Designing a nanobody against a bacterial SWIM-type domain-containing protein

This site posed a mixed chemical problem: a binder had to satisfy an exposed strand edge, accommodate acidic and amide side chains, and cover a pair of neighbouring phenylalanines. The target was a bacterial SWIM-type domain-containing protein, and the binder a 122-residue nanobody. All structures and binding outcomes here were computed rather than measured.

Target sequence: MPLENDATIAAELKSLGYRNIAAFDEEATGGEAWAYYENSQIENAVVYRNKISGRVGNFFEKYDVRLTLHGQEISSTCTCGSGQHICRHAITLLYGWVNDAADFVNLEDVLIDIAKLDKAHLLNIVANIIQQQPHMADIFLARKKLDWDEIDPEPFP

Starting nanobody: QVQLQESGGGLVQAGGSLRLSCAASGNISSFFFTGWYRQAPGKERELVAGISSTGYPEYADSVKGRFTISRDNAKNTVYLQMNSLKPEDTAVYYCAVTTRRHRFSDDPDAYWGQGTQVTVSS

Folding the sequences together gives this model.
């Protein structure tokens, strides 16, 4: 489905353009993120409602990035540990979104397909994910402190 | 469909030099990333050097200062100049390209050459 016709994607993300990101990049880094974007790959790019995520990096370094749009505001996390509110890797993911949105997998479509599986198969998938990435178990070990029906989980840690 | 052919491998004494070539069937300036990888017996394939579509090179720490990647767009060829070779550089060297910026990590849309053997004797 073409991006502009996908009602599951937030209007804030669909309305972003190159000029919005370039102005933000100039303000935040003096345009540094564009140069980085030109020489980086974006792996496992996912869009989910008002969120985008992916692994951003060059030949030997990769960082996991998550972004959420709240109206005009952007929040992000990145495994680079820079301490900046929004780092060049996060801005790179935004450039990838505005330039190549069709290359992002819509998580809503993935979840619709997964929802067709029975519970046993779903639990096996979760177990396999946790076995491959043990830190993901922390989400479930804290479940007493959270209402699972009210969680707005991020697609990635 | 991209086809890649490596050449320039062989047997060389430690301290010597070799120049590997990777000839491509497509326009190499349109490839997002071209890399040289190597695989020694019993080890996983590892990226050694890469060059982006803008010509930006990057190297593994183990070869930095000794190896140089370069691109000749007119000949549609990427080179790996290997100097000060060591026995631990012994491996099959592969050229690989990705044509796109975006990929999933297990996606098979990278194109690989057949490999060329480099053997560095002491």
């Amino acid at each position: 489905m073409p991006l502009e016709n996908d009602a599951t994607i937030a209007a804030e993300l669909k309305s972003l353009g190159y000029r919005n990101i370039a102005a933000f990049d100039e303000e935040a880094t003096g345009g540094e993120a564009w140069a980085y974007y030109e020489n980086s790959q974006i792996e496992n790019a996912v869009v989910y409602r008002n969120k985008i995520s992916g692994r951003v990096g060059n030949f030997f370094e990769k960082y996991d990035v998550r972004l959420t749009l709240h109206g005009q505001e952007i929040s992000s996390t990145c495994t680079c540990g820079s301490g900046q509110h929004i780092c060049r890797h996060a801005i790179t993911l935004l450039y990838g979104w505005v330039n190549d949105a069709a290359d992002f997998v819509n998580l809503e479509d993935v979840l619709i397909d997964i929802a067709k599986l029975d519970k046993a198969h779903l639990l096996n998938i979760v177990a396999n994910i946790i076995q491959q990435q043990p830190h993901m178990a922390d989400i479930f070990l804290a479940r007493k402190k959270l209402d699972w029906d009210e969680i707005d989980p991020e697609p990635f840690p | 469909q991209v086809q890649l052919q490596e050449s320039g491998g062989g047997l060389v004494q430690a301290g010597g030099s070799l120049r590997l070539s990777c000839a491509a069937s497509g326009n190499i300036s349109s490839f997002f990333f071209t890399g040289w990888y190597r695989q020694a017996p019993g080890k996983e394939r590892e990226l050694v050097a890469g060059i982006s579509s803008t010509g930006y090179p990057e190297y593994a720490d183990s070869v930095k200062g000794r190896f140089t990647i370069s691109r000749d767009n007119a000949k549609n060829t990427v080179y790996l100049q290997m100097n000060s070779l060591k026995p631990e550089d012994t491996a099959v060297y592969y050229c690989a390209v990705t044509t796109r910026r975006h990929r999933f990590s297990d996606d098979p849309d990278a194109y690989w050459g057949q490999g060329t053997q480099v053997t560095v004797s002491s």

Numbering runs sequentially along each chain and follows no antibody scheme. Every swap was in the nanobody, and each candidate was compared with the parent, meaning the best design up to then.

The first candidate carried Arg101→Phe in CDR3. The arginine had hydrogen-bonded to target Tyr37 and the backbone of Tyr37 and Ser40, while its main chain paired with Ile42. Predicted binding was reduced, and no reliable complex emerged. A phenyl ring cannot donate those side-chain hydrogen bonds, which probably explains the loss.

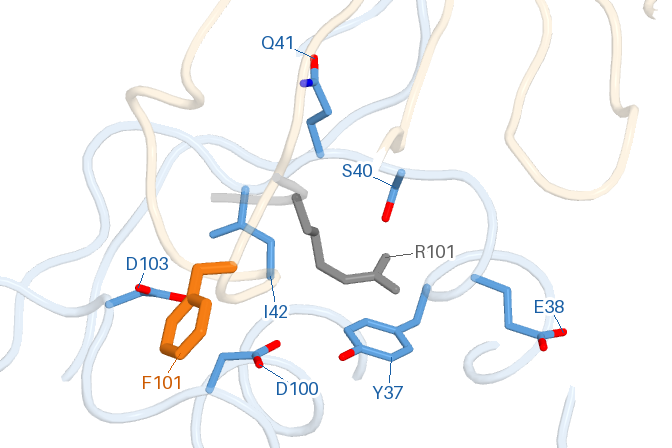
Arg101→Phe laid onto the parent's pose near target Tyr37, Ser40 and Ile42, with the old side chain gray, the new one orange and target residues blue. The close-ups each come from a single predicted structure, whose polar contacts are dashed; the text counts only contacts that most of the models share.

Arg103→Val replaced a CDR3 residue that lay against target Gln41 and Glu43, formed a salt bridge with Glu43, and paired with the backbone of Ile42 and Asn44. This candidate was predicted to bind more tightly and became the parent. Valine kept the packing and pairing, though the salt bridge went, as did Thr98's hydrogen bond to target Gln41. Its β-branched shape plausibly favored the extended backbone needed along a strand.

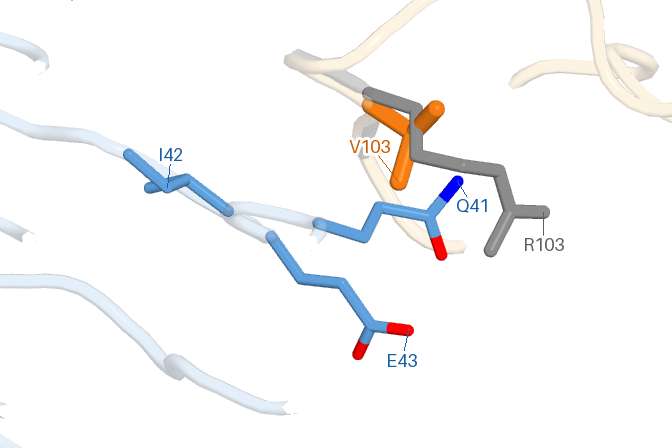
Arg103→Val beside target Gln41, Ile42 and Glu43.

Next came His102→Lys, where the histidine rested against target Ile42, Asp100, Asp103 and Phe104. The result was a large predicted loss, with no dependable pose. Despite the aspartates, this partly hydrophobic spot may have been a poor place for a long, charged chain.

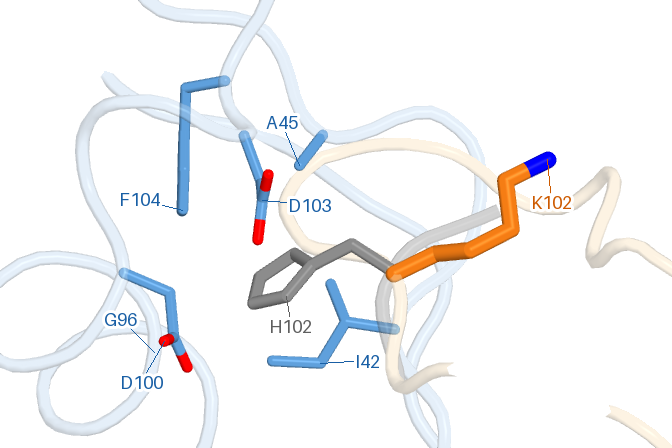
His102→Lys laid onto the parent's pose among target Ile42, Asp100, Asp103 and Phe104.

His102→Thr altered the same contacts. Predicted binding was about unchanged, and the parent stayed. Threonine reached only target Asp103, but Arg100 gained a salt bridge to that residue and Arg101 a hydrogen bond to Tyr37, perhaps offsetting the lost packing.

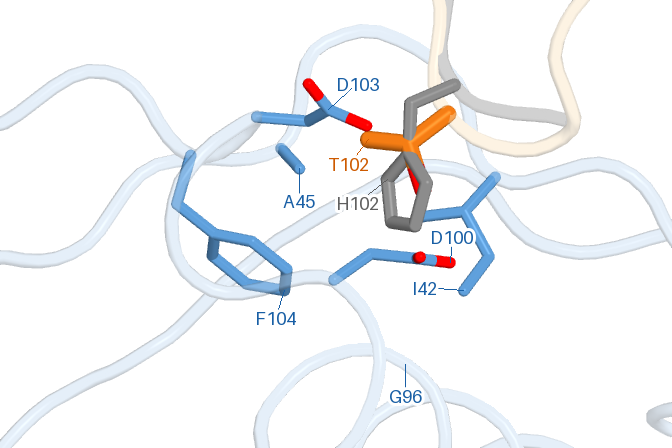
His102→Thr near target Ile42, Asp103 and Phe104.

Another candidate combined Glu58→Asn, Arg101→Tyr and Ser105→Thr. Glu58 in CDR2 had hydrogen-bonded to target Asn58 and leaned on Phe59 and Phe60, Arg101 had held the backbone of Tyr37 and Ser40, and Ser105 had a backbone hydrogen bond with Asn44. It was predicted to bind far more weakly and could not be placed reliably. Losing Arg101 was a plausible cause, but the swaps could not be separated.

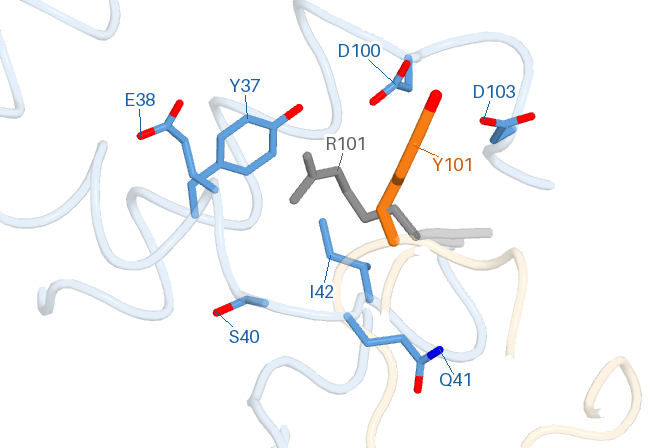
Arg101→Tyr laid onto the parent's pose near target Tyr37, Ser40 and Ile42.

Thr98→Ser removed a methyl group from a CDR3 residue that only grazed target Gln41. Predicted binding fell sharply, and the pose became uncertain. So slight a contact did not explain the result.

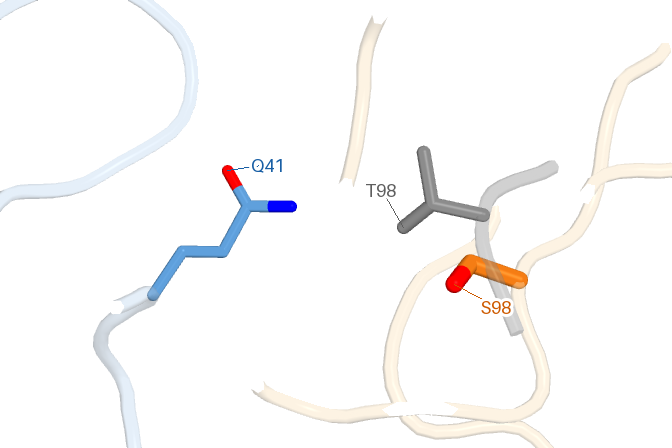
Thr98→Ser beside target Gln41.

Phe33→Trp, Ser52→Asn, Arg101→Gln and His102→Val were then made together. Phe33 in CDR1 had covered target Asn39, Ser40, Gln41 and Phe59, and Ser52 in CDR2 had hydrogen-bonded to Asn39. Arg101 and His102 had held their places by target Tyr37 and Ile42. A large predicted loss followed, without a trustworthy complex. Crowding by tryptophan or the shorter reach of glutamine could have contributed.

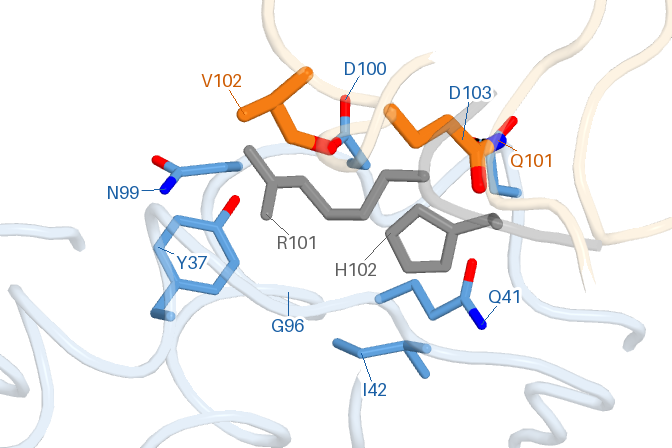
Arg101→Gln and His102→Val near target Tyr37, Ile42, Asp100 and Asp103.

The next candidate took Phe33→Ile, Glu58→Gln and His102→Ile. The old residues had touched, respectively, target Asn39 through Gln41 plus Phe59, the Asn58 to Phe60 loop, and the patch around Ile42 and Phe104. Predicted binding improved greatly, and all three swaps were carried forward. Ile33 lay on target Gln41 and Phe59, Gln58 covered the loop, and Ile102 kept the histidine's contacts. Arg100 also gained a salt bridge to target Asp103, and Arg101 a hydrogen bond to Tyr37. Removing a charge beside aromatic rings and putting a hydrocarbon against target Ile42 both made chemical sense, but neither was tested alone.

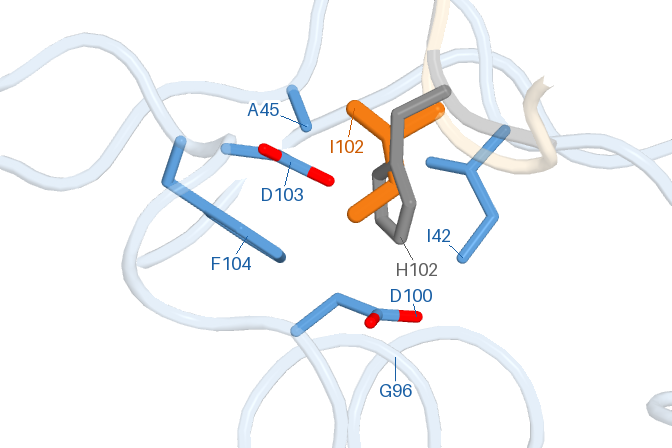
His102→Ile among target Ile42, Asp100, Asp103 and Phe104.

Gly50→Tyr, Ser52→Glu, Arg100→Lys and Phe104→Trp followed. Gly50 in CDR2 had brushed target Phe59, Ser52 had bonded to Asn39, Arg100 had engaged Gln41 and Asp103, and the nanobody's Phe104 had rested on Asn44 and Val105. The candidate was predicted to bind much more weakly, with no convincing pose. Added bulk at position 50 or an acid near target Glu38 might have been responsible.

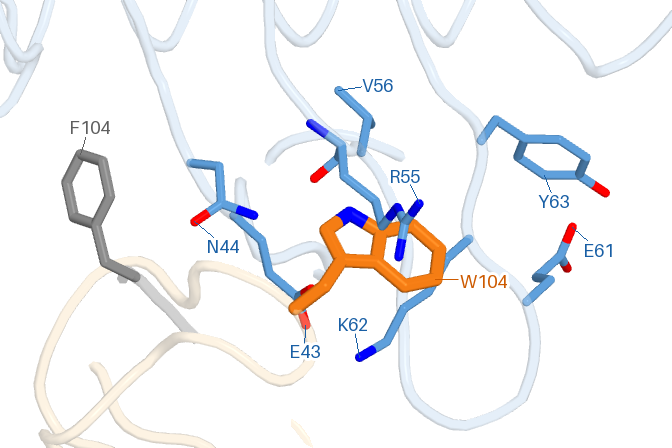
Phe104→Trp laid onto the parent's pose near target Glu43, Asn44 and Arg55.

Another set comprised Phe31→Val, Gly50→Ala, Arg101→Pro and Phe104→Leu. Phe31 had no lasting target contact, Gly50 skimmed target Phe59, Arg101 bonded to Tyr37, Ser40 and Ile42, and Phe104 lay on Asn44 and Val105. Predicted binding was greatly reduced, and no pose was credible. Proline was a natural suspect, since it lacks both the guanidinium group and a backbone NH.

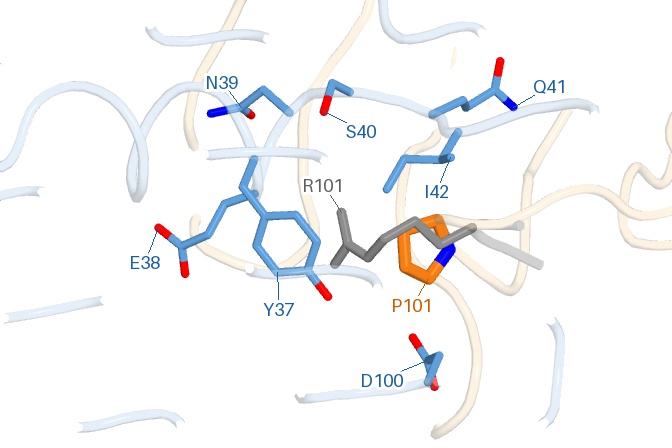
Arg101→Pro near target Tyr37, Ser40 and Ile42.

Ile51→Tyr changed a CDR2 residue with only a glancing contact to target Phe59. It gave a predicted loss. Tyrosine made no more contact, while Thr54 traded its hydrogen bond with target Asn39 for one to the Glu38 backbone, suggesting that the larger ring nudged the loop.

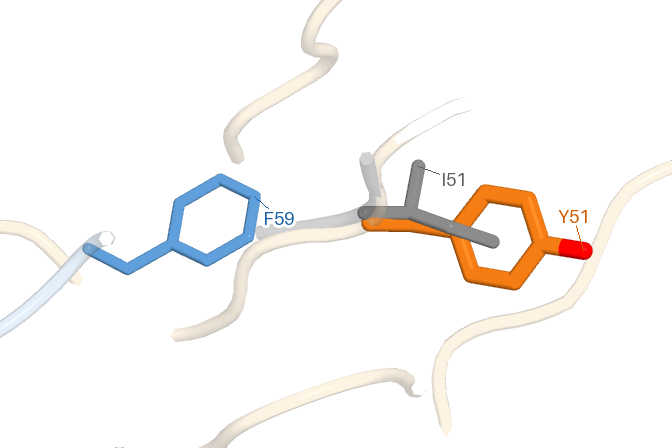
Ile51→Tyr near target Phe59.

Phe104→Thr removed the ring lying on target Asn44 and Val105. Predicted binding was essentially the same, so the parent was retained. Threonine hardly reached Asn44, implying that the ring's packing had contributed little.

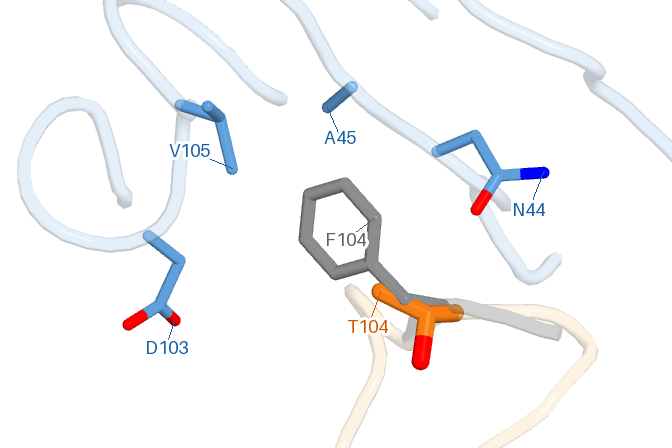
Phe104→Thr near target Asn44 and Val105.

Ser52→Phe replaced the small residue that hydrogen-bonded to target Asn39. Predicted binding was improved, making this the new parent. The ring spread across target Asn39, Ser40, Asn58 and Phe59. Bridging the two loops apparently outweighed losing both the hydrogen bond and Arg100's salt bridge.

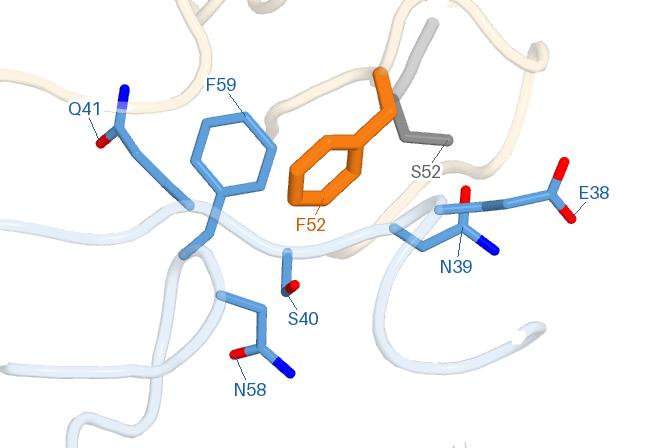
Ser52→Phe among target Asn39, Ser40, Asn58 and Phe59.

Ile102→Pro altered a residue now nestled against target Ile42, Ala45, Asp100, Asp103 and Phe104. This candidate was predicted to bind far more weakly. Proline contacted only Ile42, and nearby hydrogen bonds to target Gln41 and Ser40 disappeared. Its rigid ring probably distorted this stretch of CDR3.

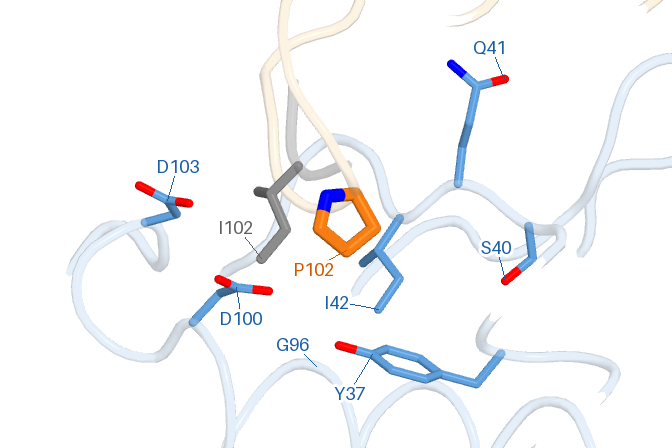
Ile102→Pro near target Gln41, Ile42 and Asp103.

Thr54→Asp changed a CDR2 residue that touched target Glu38 and hydrogen-bonded to Asn39. The predicted loss was large. The new carboxylate sat close to Glu38, and Tyr56, Gln58 and Ala60 lost contacts with target Asn39, Phe59 and Phe60, respectively. Charge repulsion likely loosened that side of the interface.

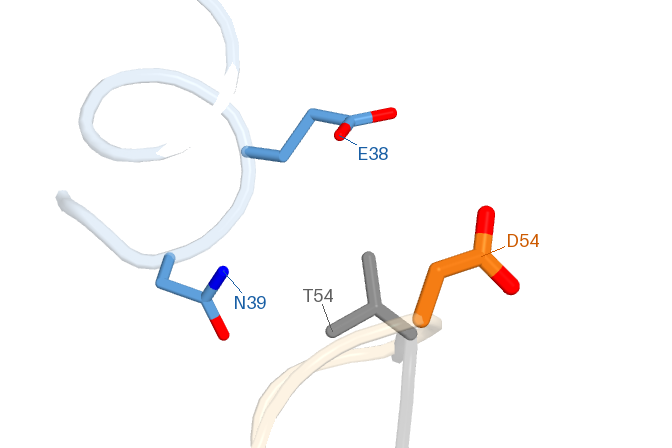
Thr54→Asp beside target Glu38 and Asn39.

Thr98→Ser, Phe104→Tyr, Asp106→Ser and Asp109→Tyr came together in CDR3. Thr98 had by then regained its hydrogen bond to target Gln41, Phe104 lay on Asn44, Ala45 and Val105, and neither aspartate made steady contact. The combination brought a predicted gain and became the parent. The new residues touched the target lightly at most, but Arg100 recovered its salt bridge and Ser105 gained a hydrogen bond to target Glu43. Shedding negative charge near an acidic surface may have helped, though no swap could be credited individually. Thr98→Ser had been costly alone in an earlier parent, so its effect was either masked or dependent on context.

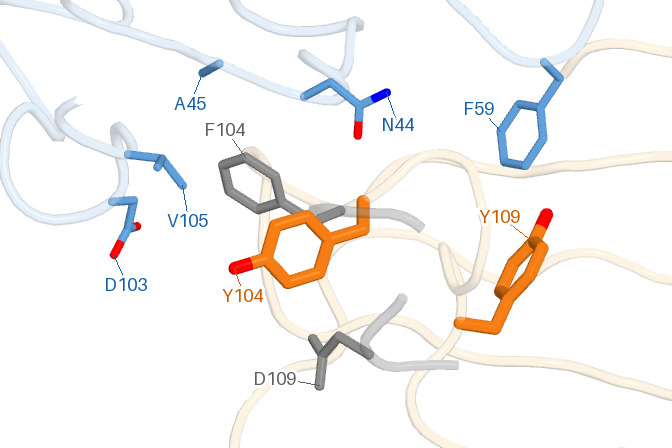
Phe104→Tyr and Asp109→Tyr with target Asn44, Phe59 and Val105.

Gly50→Val, Gln58→Phe and Arg101→Ala were tried next. Gly50 had grazed target Phe59, Gln58 had covered Asn58 through Phe60 and bonded to the Phe59 backbone, and Arg101 had gripped Tyr37 and Ser40. Predicted binding dropped steeply. Val50 did pack against target Phe59, but Phe58 lost the glutamine's hydrogen bond and Ala101 kept only main-chain pairing with Ile42. The extra packing seemingly could not replace those polar contacts.

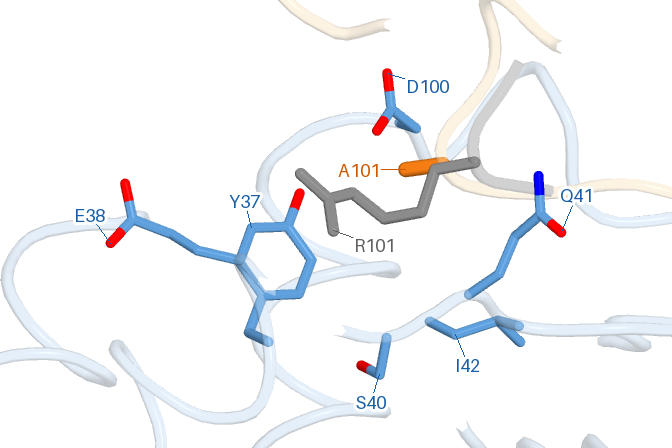
Arg101→Ala near target Tyr37, Ser40 and Ile42.

A further candidate joined Phe32→Tyr, Tyr56→Phe, Arg101→Asn and Ile102→Arg. Phe32 had rested on target Ser40 and Gln41, Tyr56 on Asn39, Arg101 on Tyr37, and Ile102 on the patch around Phe104. It was predicted to bind much more weakly. Phe56 kept its contact, but Tyr32 lost touch with the target. Arg102 took over Arg101's role at target Tyr37, Ser40 and Ile42, while Val103 lost its backbone pairing with Ile42. CDR3 appeared to have slipped by one residue, keeping an arginine in that spot at its neighbours' expense.

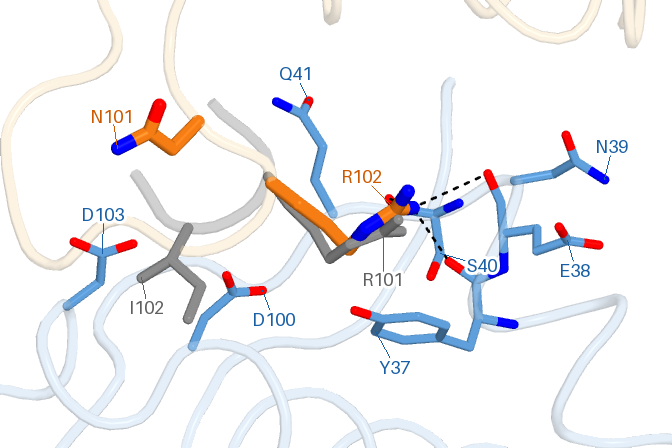
Arg101→Asn and Ile102→Arg near target Tyr37, Glu38, Ser40 and Asp103.

The best design overall therefore carried Phe33→Ile, Ser52→Phe, Glu58→Gln, Thr98→Ser, His102→Ile, Arg103→Val, Phe104→Tyr, Asp106→Ser and Asp109→Tyr. It was predicted to bind far more tightly than the start, with a confidently modelled interface.

Final nanobody: QVQLQESGGGLVQAGGSLRLSCAASGNISSFFITGWYRQAPGKERELVAGIFSTGYPQYADSVKGRFTISRDNAKNTVYLQMNSLKPEDTAVYYCAVSTRRIVYSSDPYAYWGQGTQVTVSS

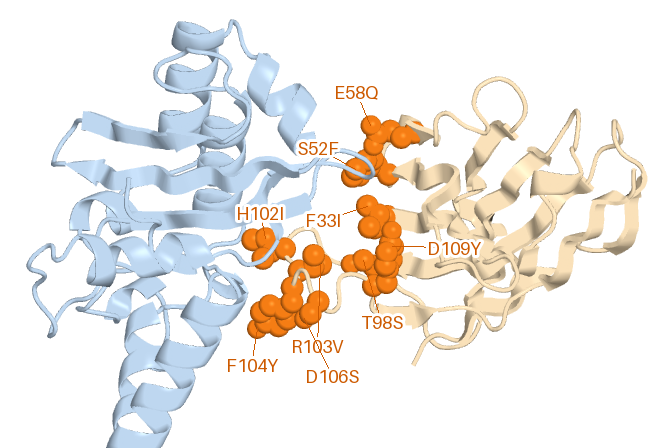
The whole final complex, with the target pale blue, the nanobody pale orange and side chains that differ from the start as orange spheres.

Taken together, the predictions favored a CDR3 paired with the target's backbone at Ile42 and Asn44. They favored arginine at nanobody position 101 to bond with target Tyr37 and Ser40, an uncharged residue such as isoleucine at 102, and valine at 103. Arg100 and Ser105 added polar contacts with target Asp103 and Glu43, while position 104 tolerated a much smaller side chain. Around target Asn39, Phe59 and Phe60, the preferred arrangement had phenylalanine at 52 and threonine at 54, with Ile33 and Gln58 supported only as part of a group. The changes to avoid were replacing Arg101, putting lysine or proline at 102, placing tyrosine at 51, and bringing an acid up against target Glu38.